The target was the dual-action ribosomal maturation protein DarP from Methylococcales.

Target sequence: MKDLEAADVNRPSRSQLKREDQALFVMAKKLVELSLVSLVTLKLSDQLMEAVKMASAMPANKGARKRQLKYIAGILRTLEMDVIQERLDLLNNKSAHSARELHKVEHWRARLLSEDKTALTELLDTYPEADIQYLRQLVRGAKKEMALDKPAKSARLLFRQLKGLFDETDQLS

Starting minibinder sequence: SEEEIEDAVEEALDRMGSAEMLPRAIAYLKRRFPGLSRREIAEALLERAEDEEIKEVLRELLRWMR

Predicted structure:
Amino acid sequence: MKDLEAADVNRPSRSQLKREDQALFVMAKKLVELSLVSLVTLKLSDQLMEAVKMASAMPANKGARKRQLKYIAGILRTLEMDVIQERLDLLNNKSAHSARELHKVEHWRARLLSEDKTALTELLDTYPEADIQYLRQLVRGAKKEMALDKPAKSARLLFRQLKGLFDETDQLS
Amino acid sequence: SEEEIEDAVEEALDRMGSAEMLPRAIAYLKRRFPGLSRREIAEALLERAEDEEIKEVLRELLRWMR
Repeated sequence: MKDLEAADVNRPSRSQLKREDQALFVMAKKLVELSLVSLVTLKLSDQLMEAVKMASAMPANKGARKRQLKYIAGILRTLEMDVIQERLDLLNNKSAHSARELHKVEHWRARLLSEDKTALTELLDTYPEADIQYLRQLVRGAKKEMALDKPAKSARLLFRQLKGLFDETDQLS
Repeated sequence: SEEEIEDAVEEALDRMGSAEMLPRAIAYLKRRFPGLSRREIAEALLERAEDEEIKEVLRELLRWMR
């Protein structure tokens, strides 16, 4: 059947439709491989969520799983693909940012608790608003806890202090 | 011990900051307390969470864990 209507001028080509189908199937596979916790943070529709959970319970290399993935792709085609992709990108970006910030705090805490005598001076050079006397108190307490194999109360407070310092300063930049 | 679990849950909530870190928080608590189910971990987090977005995500998670 030839397409004679004006709206058909904007119709995707066969090659474009094949690429879109492949993208939908790839997204379906990606969703099925996510943990339940990650899926919930995407705030999927109940229909999509049930379909994804059903597929993830199926053994790999079964025809039923592949058929379920095509069903999920069909749901994604109905305007959910753009929304889901946007949420996944946001989640990954926020998660990566939060992971980088966590690692930064842990890295500085480890340096402060090590034999690195320059760490505190370097921290103050970067963050002049830091409460150096309180930080020294927390470092001393944390080292004592480590030496005596005691609960890491001061080390946990040091983490909170560093995180608060970085969050406030980084937001100003 | 129950006290150890509560302390670890509070630490996880302190470090988490926002809901996108929930997978890491749950993974941490599961590694530390392998005898706890993920449902039990989610319940413990929900009991102590104060952030409404985190609580909403945990409630939804528990709904799907049935």

All structures and outcomes here were computed, and none was measured.

Trial 1 made the changes Arg24Glu, Ala44Leu, Glu53Asp and Arg66Gln in the binder, and predicted affinity stayed about level. Arg24 had only grazed the target's Ser95 and Ala99, and glutamate found no lasting partner. The other positions made no stable contact before or after, which probably explains the indifference. The starting sequence remained the working design.

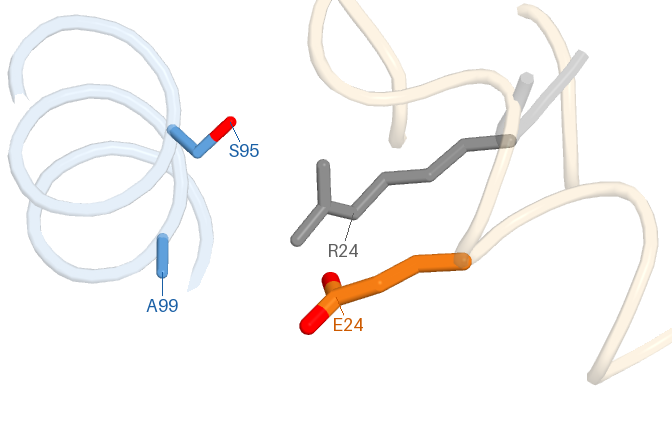
Arg24Glu near target Ser95 and Ala99, with the old side chain in gray, the new one in orange and target residues in blue. Throughout, dashed lines are the polar contacts of just the one model drawn; the description keeps to bonds found in a majority of the models.

Trial 2 combined Ala19Phe, Glu60Ala, Leu61Lys and Met65Phe, and ranked far worse. The variant could not be placed reliably on the target. Leu61 had rested against the target's Leu36 and Val37, so putting a charge on that nonpolar surface was a plausible cause, though it was not tested alone.

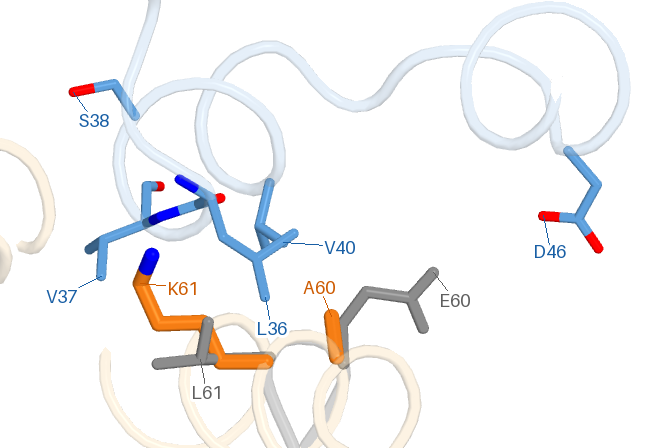
Leu61Lys and Glu60Ala, overlaid on the earlier pose, with target Leu36, Val37, Val40 and Asp46.

With Glu11Ile, Glu20Tyr, Val57Met and Trp64Asn in trial 3, predicted affinity fell steeply. No trustworthy binding geometry emerged. The binder's Trp64 had covered target Leu36, Asp46, Met49, Glu50 and Lys53, a surface that a small, polar asparagine could hardly span. Tyrosine also lacked the charge with which Glu20 had paired with target Lys94.

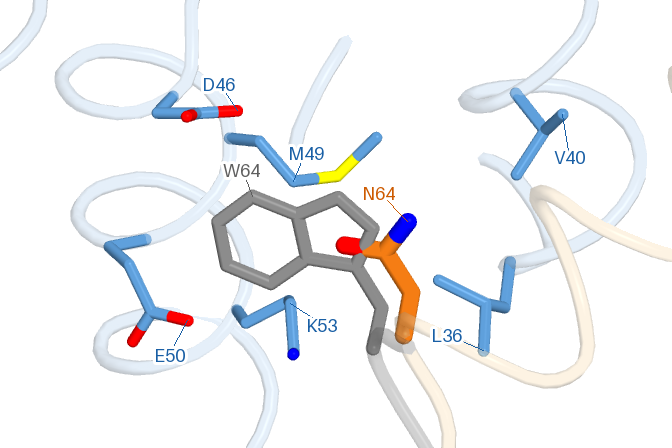
Trp64Asn among target Leu36, Asp46, Met49, Glu50 and Lys53.

Trial 4 introduced Arg15Val, Glu20Leu, Pro23Glu and Met65Leu, and the modelled interaction got weaker. The salt bridges from Arg15 to target Glu106 and from Glu20 to target Lys94 disappeared. Val15 now met target Leu102, Leu65 met target Leu36, and Glu23 hydrogen-bonded to target Ser35, but these gains apparently did not cover the losses.

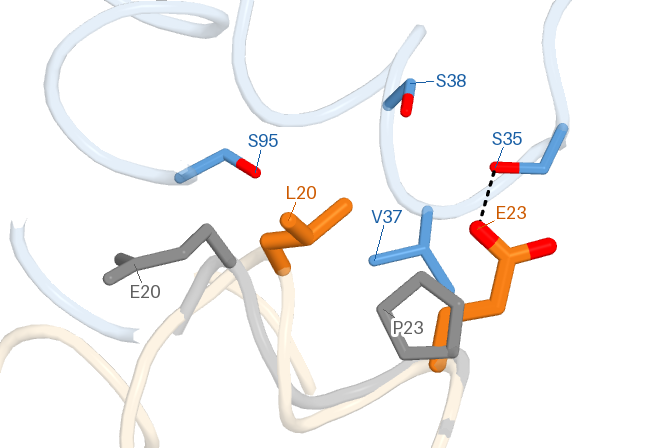
Glu20Leu and Pro23Glu near target Ser35, Val37 and Ser95, with the old binder overlaid on the new pose.

Trial 5 brought Asp7Glu, Glu10Leu, Ile26Val and Tyr28Trp, and predicted affinity rose. Asp7 had scarcely reached target Arg156, whereas glutamate, one methylene longer, formed a salt bridge with it and lay against target Pro151 and Lys153. Leu10 settled against the same arginine, whose hydrocarbon stem can accept a nonpolar neighbour. The binder's Glu11 and Asp14 gained salt bridges to target Arg109 and Arg156, respectively. Val26 and Trp28 made no stable contact, so the gain probably arose along the binder's first helix. This variant became the working design.

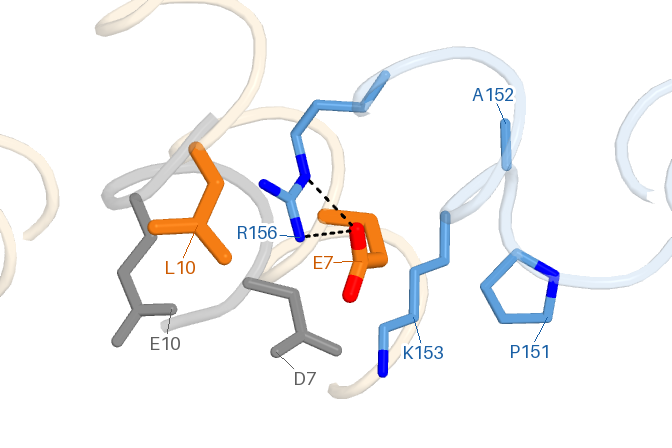
Asp7Glu and Glu10Leu beside target Pro151, Ala152, Lys153 and Arg156.

Glu4Met, Glu20Gln, Arg38Gln and Glu53Asp followed in trial 6, and the modelled interaction got stronger. Where Glu4 had only brushed target Pro151, the flexible, uncharged methionine lay along the target loop of Asp149, Lys150 and Pro151. Position 20 gave up its salt bridge to target Lys94 and hydrogen bond to target Ser98, fitting instead against target Leu90, Leu91 and Lys94. Gln38 skimmed target Val37, and shortening Glu53 removed a salt bridge it had by then formed with target Lys43. Elsewhere, binder Arg24 and Val57 closed onto target Ala99 and Val40. Broader packing seemingly outweighed the lost polar bonds, and all four changes entered the working design.

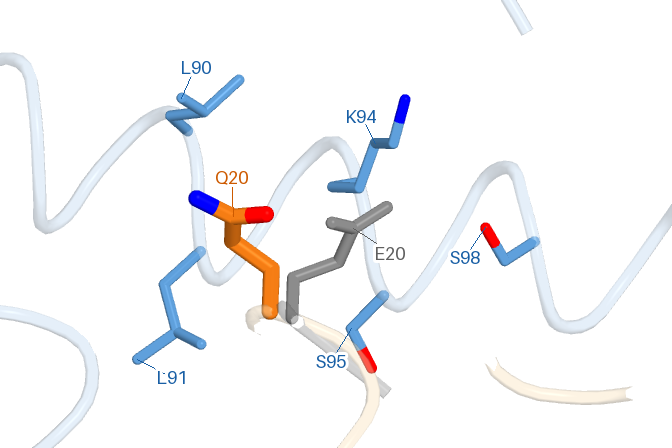
Glu20Gln with target Leu90, Leu91, Lys94, Ser95 and Ser98.

The variant in trial 7, carrying Glu3Tyr, Leu22Trp, Arg24His and Met65Val, was expected to be a much weaker binder. His24 lost the contact with target Ala99, while binder Pro23 and Val57 came away from target Ser38 and Val40. Trp22 still met target Val37, and its bulk may have displaced its neighbours, but the contacts only partly explained so large a drop.

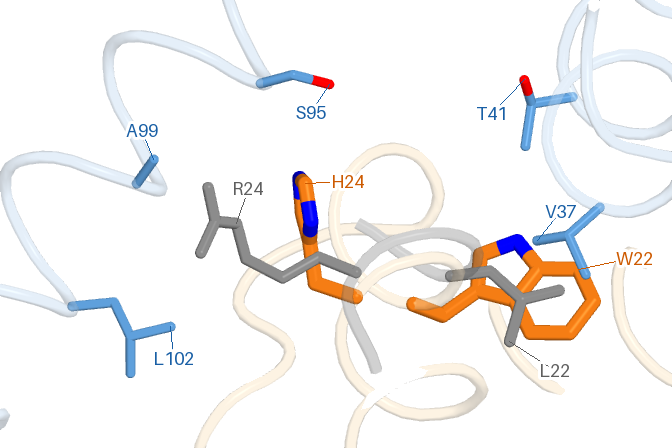
Leu22Trp and Arg24His near target Val37, Thr41, Ser95 and Ala99.

Trial 8 tested Met4Glu, Leu10Glu, Arg24Tyr and Trp28Phe, and ranked worse. Restoring the glutamates removed the packing of position 4 on the target loop and of position 10 on target Arg156, and binder Glu7 slipped off target Pro151. This fitted a preference for nonpolar side chains there, although Tyr24 also loosened the contact with target Ala99.

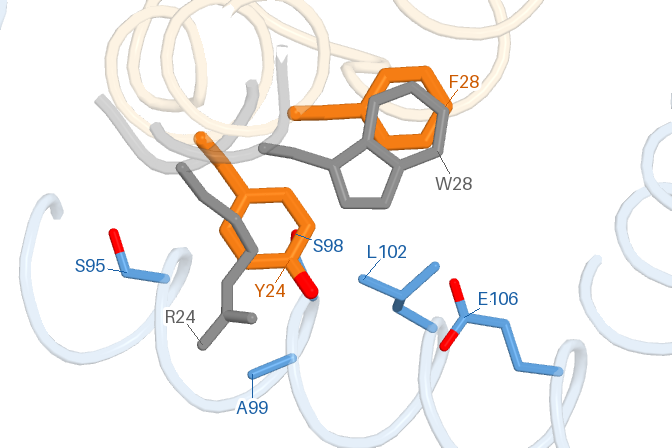
Arg24Tyr and Trp28Phe near target Ser95, Ala99, Leu102 and Glu106.

After Leu10Val, Arg15His, Asp53Ser and Leu61Phe in trial 9, predicted affinity fell. His15 stayed against target Leu102 and Phe159 and reached Lys163, but lacked arginine's salt bridge to target Glu106. Phe61 missed target Val40, which leucine had touched, and binder Met4 lost part of its hold on the loop. Any of these could have contributed.

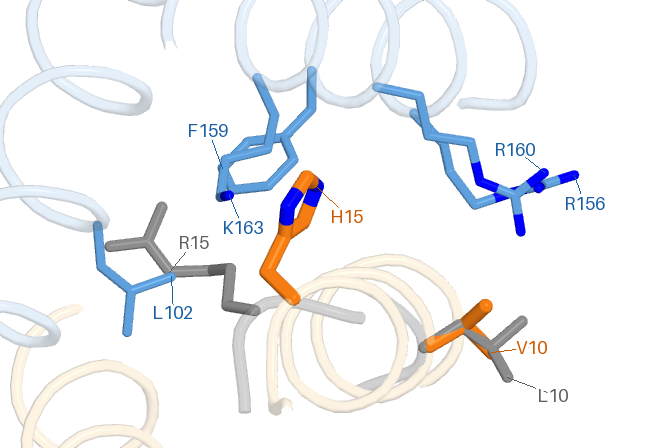
Arg15His and Leu10Val near target Leu102, Arg156, Phe159 and Lys163, with the old binder overlaid on the new pose.

Trial 10 made the changes Met4Arg, Glu11Asp, Val57Asp and Trp64Val, and the modelled interaction got much weaker. Val64 kept the backbone hydrogen bond to target Lys53, but its packing shrank to target Leu36 alone, suggesting that the broad indole ring mattered. The shorter Asp11 lost the salt bridge to target Arg109, and Arg4 hardly met the loop. A new salt bridge from Asp57 to target Lys43 did not rescue the variant.

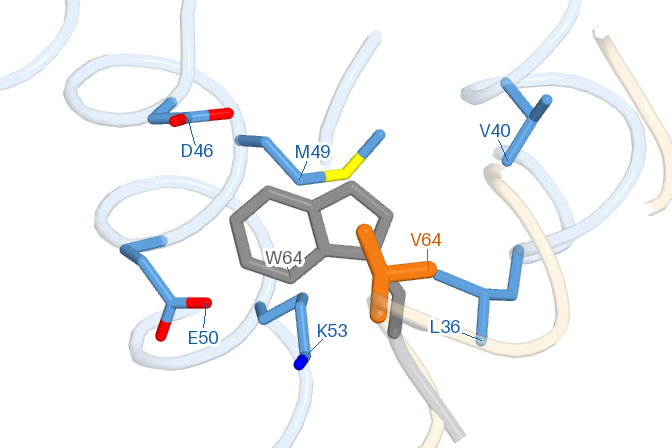
Trp64Val among target Leu36, Asp46, Met49, Glu50 and Lys53.

In trial 11, Met4Tyr, Ala19Asn, Pro23Ile and Arg63Asn together ranked far worse. Tyr4 gained hydrogen bonds to target Asp149, but Asn63 lost the salt bridge to target Asp46, and Ile23 kept target Val37 without Ser38. Binder Asp14 also parted from target Arg156. The lost charge pairs and altered fit may have cost more than the new bonds returned.

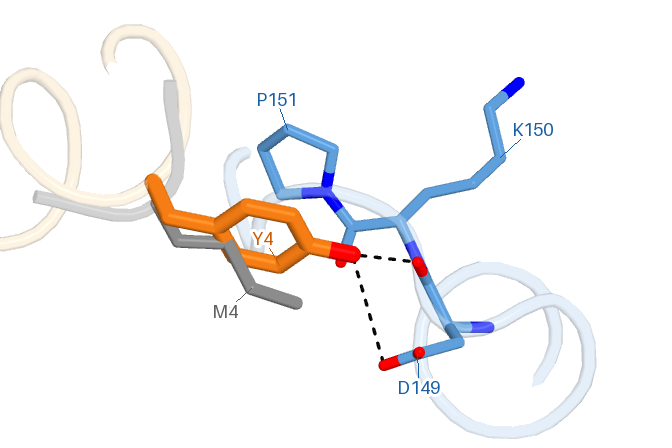
Met4Tyr beside target Asp149, Lys150 and Pro151.

Trial 12 carried Met4Ser, Gln20Tyr, Leu61Met and Met65Trp, and predicted affinity fell sharply. The binder shifted, with Tyr20 reaching target Thr41 and Arg87, and Trp65 meeting target Leu36 as Met61 left it. Ser4 found no lasting partner, and binder Glu3 and Glu7 lost target Pro151. Accommodating the large rings may have helped draw the first helix off the loop.

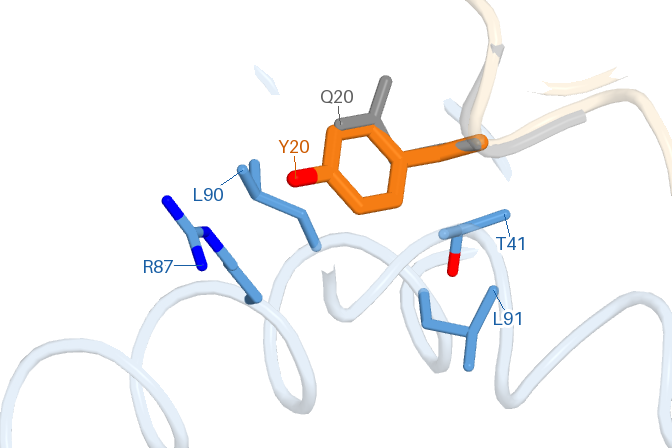
Gln20Tyr near target Thr41, Arg87, Leu90 and Leu91, with the old binder overlaid on the new pose.

Met4Glu, Glu11Ala, Pro23Leu and Glu60Thr made up trial 13, which gave a much weaker modelled interaction. The binder moved here too. Glu4 and Ala11 made no stable contact, giving up the target's loop, Arg109 and Arg156, while Leu23 lost target Ser38. Thr60 removed a negative charge near target Asp46, but any relief was evidently outweighed.

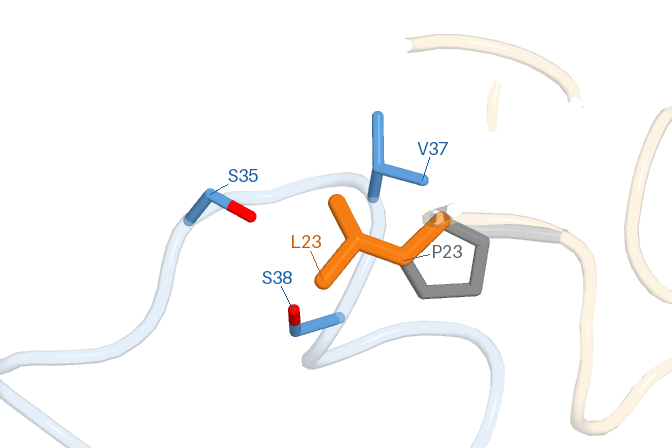
Pro23Leu near target Ser35, Val37 and Ser38, with the old binder overlaid on the new pose.

Trial 14, with Glu3Met, Leu10Gln, Gln20Glu and Arg63Trp, was expected to yield a weaker binder. Every changed position lost something: Met3 left target Pro151, Gln10 only skimmed target Arg156, Glu20 missed target Leu90, and Trp63 offered nothing in place of the salt bridge to target Asp46. The decline could have been the sum of these losses.

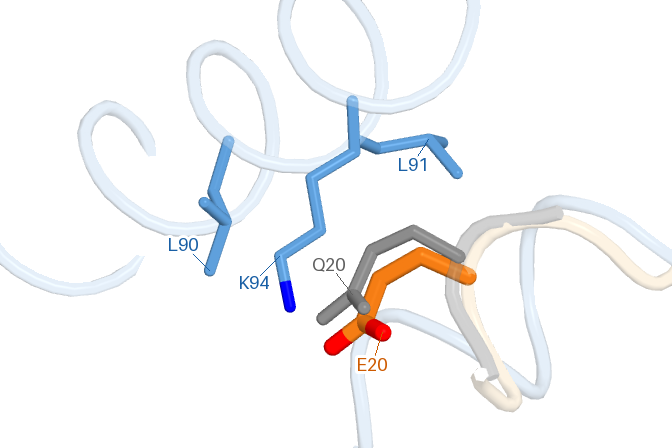
Gln20Glu beside target Leu90, Leu91 and Lys94.

Trial 15 introduced Met4Tyr, Leu10Phe, Arg15Phe and Asp53Tyr, and ranked worse. The rings all found partners, with Tyr4 hydrogen-bonding to the target loop, Tyr53 to target Lys43, and the phenylalanines retaining their predecessors' packing. Yet position 15 lost its salt bridge to target Glu106, and binder Glu7 and Val57 left target Pro151 and Val40. New contacts alone were thus a poor guide to the outcome.

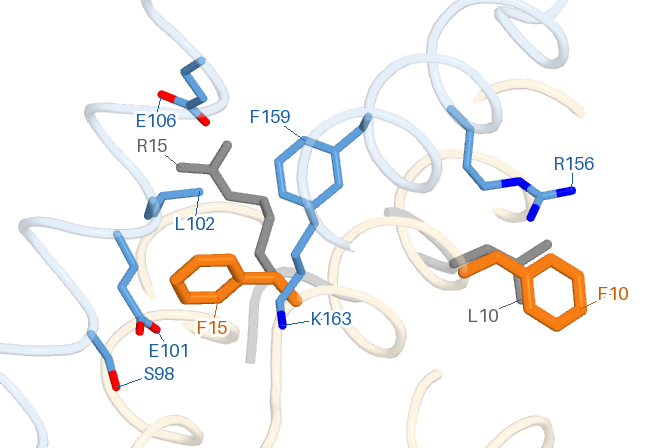
Arg15Phe and Leu10Phe with target Leu102, Glu106, Arg156, Phe159 and Lys163.

With Glu11Ala, Met21Ile, Glu60Pro and Met65Gly in trial 16, predicted affinity fell. Ala11 could not pair with target Arg109. Met21 had stretched along target Lys94, Ser95 and Ser98, whereas the branched isoleucine reached only Ser98. Proline and glycine may also have unsettled the binder's fourth helix, although it gained contacts with target Lys43.

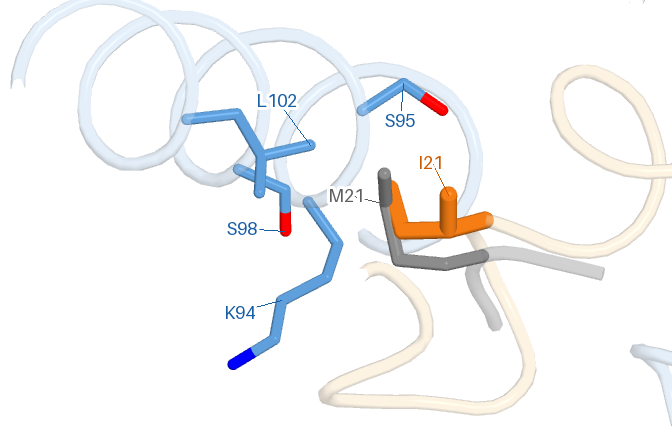
Met21Ile near target Lys94, Ser95, Ser98 and Leu102.

Trial 17 combined Glu3Asp, Met4Gln, Leu22Phe and Leu61Arg, and the variant was expected to be a far weaker binder. Its placement was too uncertain to read new contacts. Leu61 had sat among target Leu36, Val37 and Val40, and as in trial 2, the cost of stripping water from a charge there was a likely contributor.

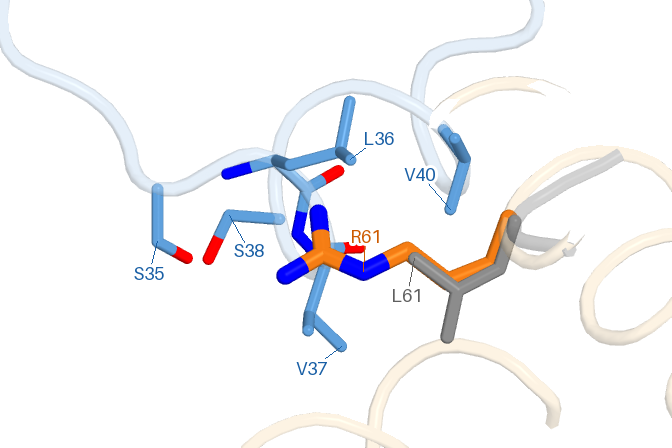
Leu61Arg, overlaid on the earlier pose, with target Leu36, Val37 and Val40.

In trial 18, Pro23Phe, Arg24Phe, Leu61Asp and Met65Phe ranked far worse. Again the complex had no dependable arrangement. A negative charge at binder position 61 seemed no more welcome than a positive one, though phenylalanine may also have crowded target Val37 and Ser38, where the compact Pro23 had fitted.

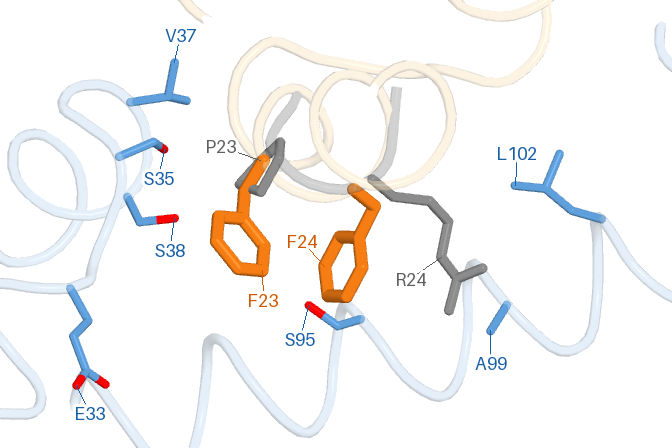
Pro23Phe and Arg24Phe near target Val37, Ser38, Ser95 and Ala99.

The best design overall was the working design from trial 6, which ranked far better than the start and had a confidently predicted interface. It carried Asp7Glu, Glu10Leu, Ile26Val and Tyr28Trp from trial 5, together with Glu4Met, Glu20Gln, Arg38Gln and Glu53Asp.

Final sequence: SEEMIEEAVLEALDRMGSAQMLPRAVAWLKRRFPGLSQREIAEALLERAEDEDIKEVLRELLRWMR

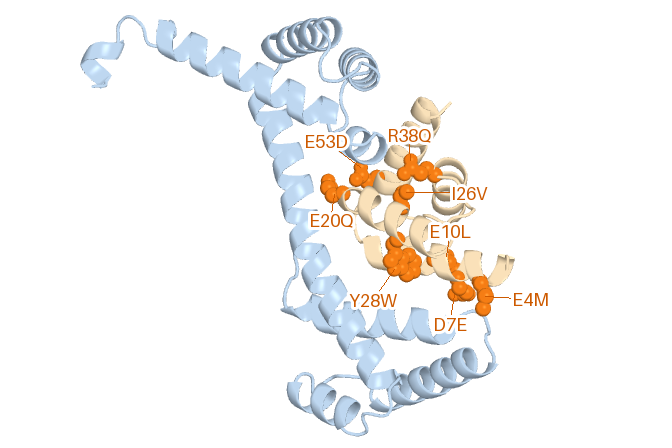
The final complex, with the target in pale blue, the binder in pale orange and side chains that differ from the start as orange spheres.

Because changes always came in groups, the preferences of single positions remained inferences. Around the target's Leu36, Val37, Val40 and Met49, the predictions favored well-fitted nonpolar side chains on the binder: leucine at 22 and 61, compact proline at 23, valine at 57 and broad tryptophan at 64. At the edge of this patch, binder Arg63 paired with target Asp46.

Facing the target's Arg109, Arg156 and Arg160, they favored acidic binder residues with enough reach, namely Glu7, Glu11 and Asp14, supported by nonpolar Leu10. Binder Arg15 both packed against target Leu102 and Phe159 and paired with target Glu106, a combination no replacement matched. Flexible, uncharged side chains suited the remaining surfaces, with binder Met4 on the target loop from Asp149 to Pro151, and binder Gln20 and Met21 along the target stretch from Leu90 to Ser98.

The predictions disfavored a charge of either sign at binder position 61, a small residue at 64, bulkier residues at 22 and 23, and the loss of salt bridges from 11, 15 and 63. They consistently preferred keeping the first and fourth helices seated together over gaining a local contact at the expense of either.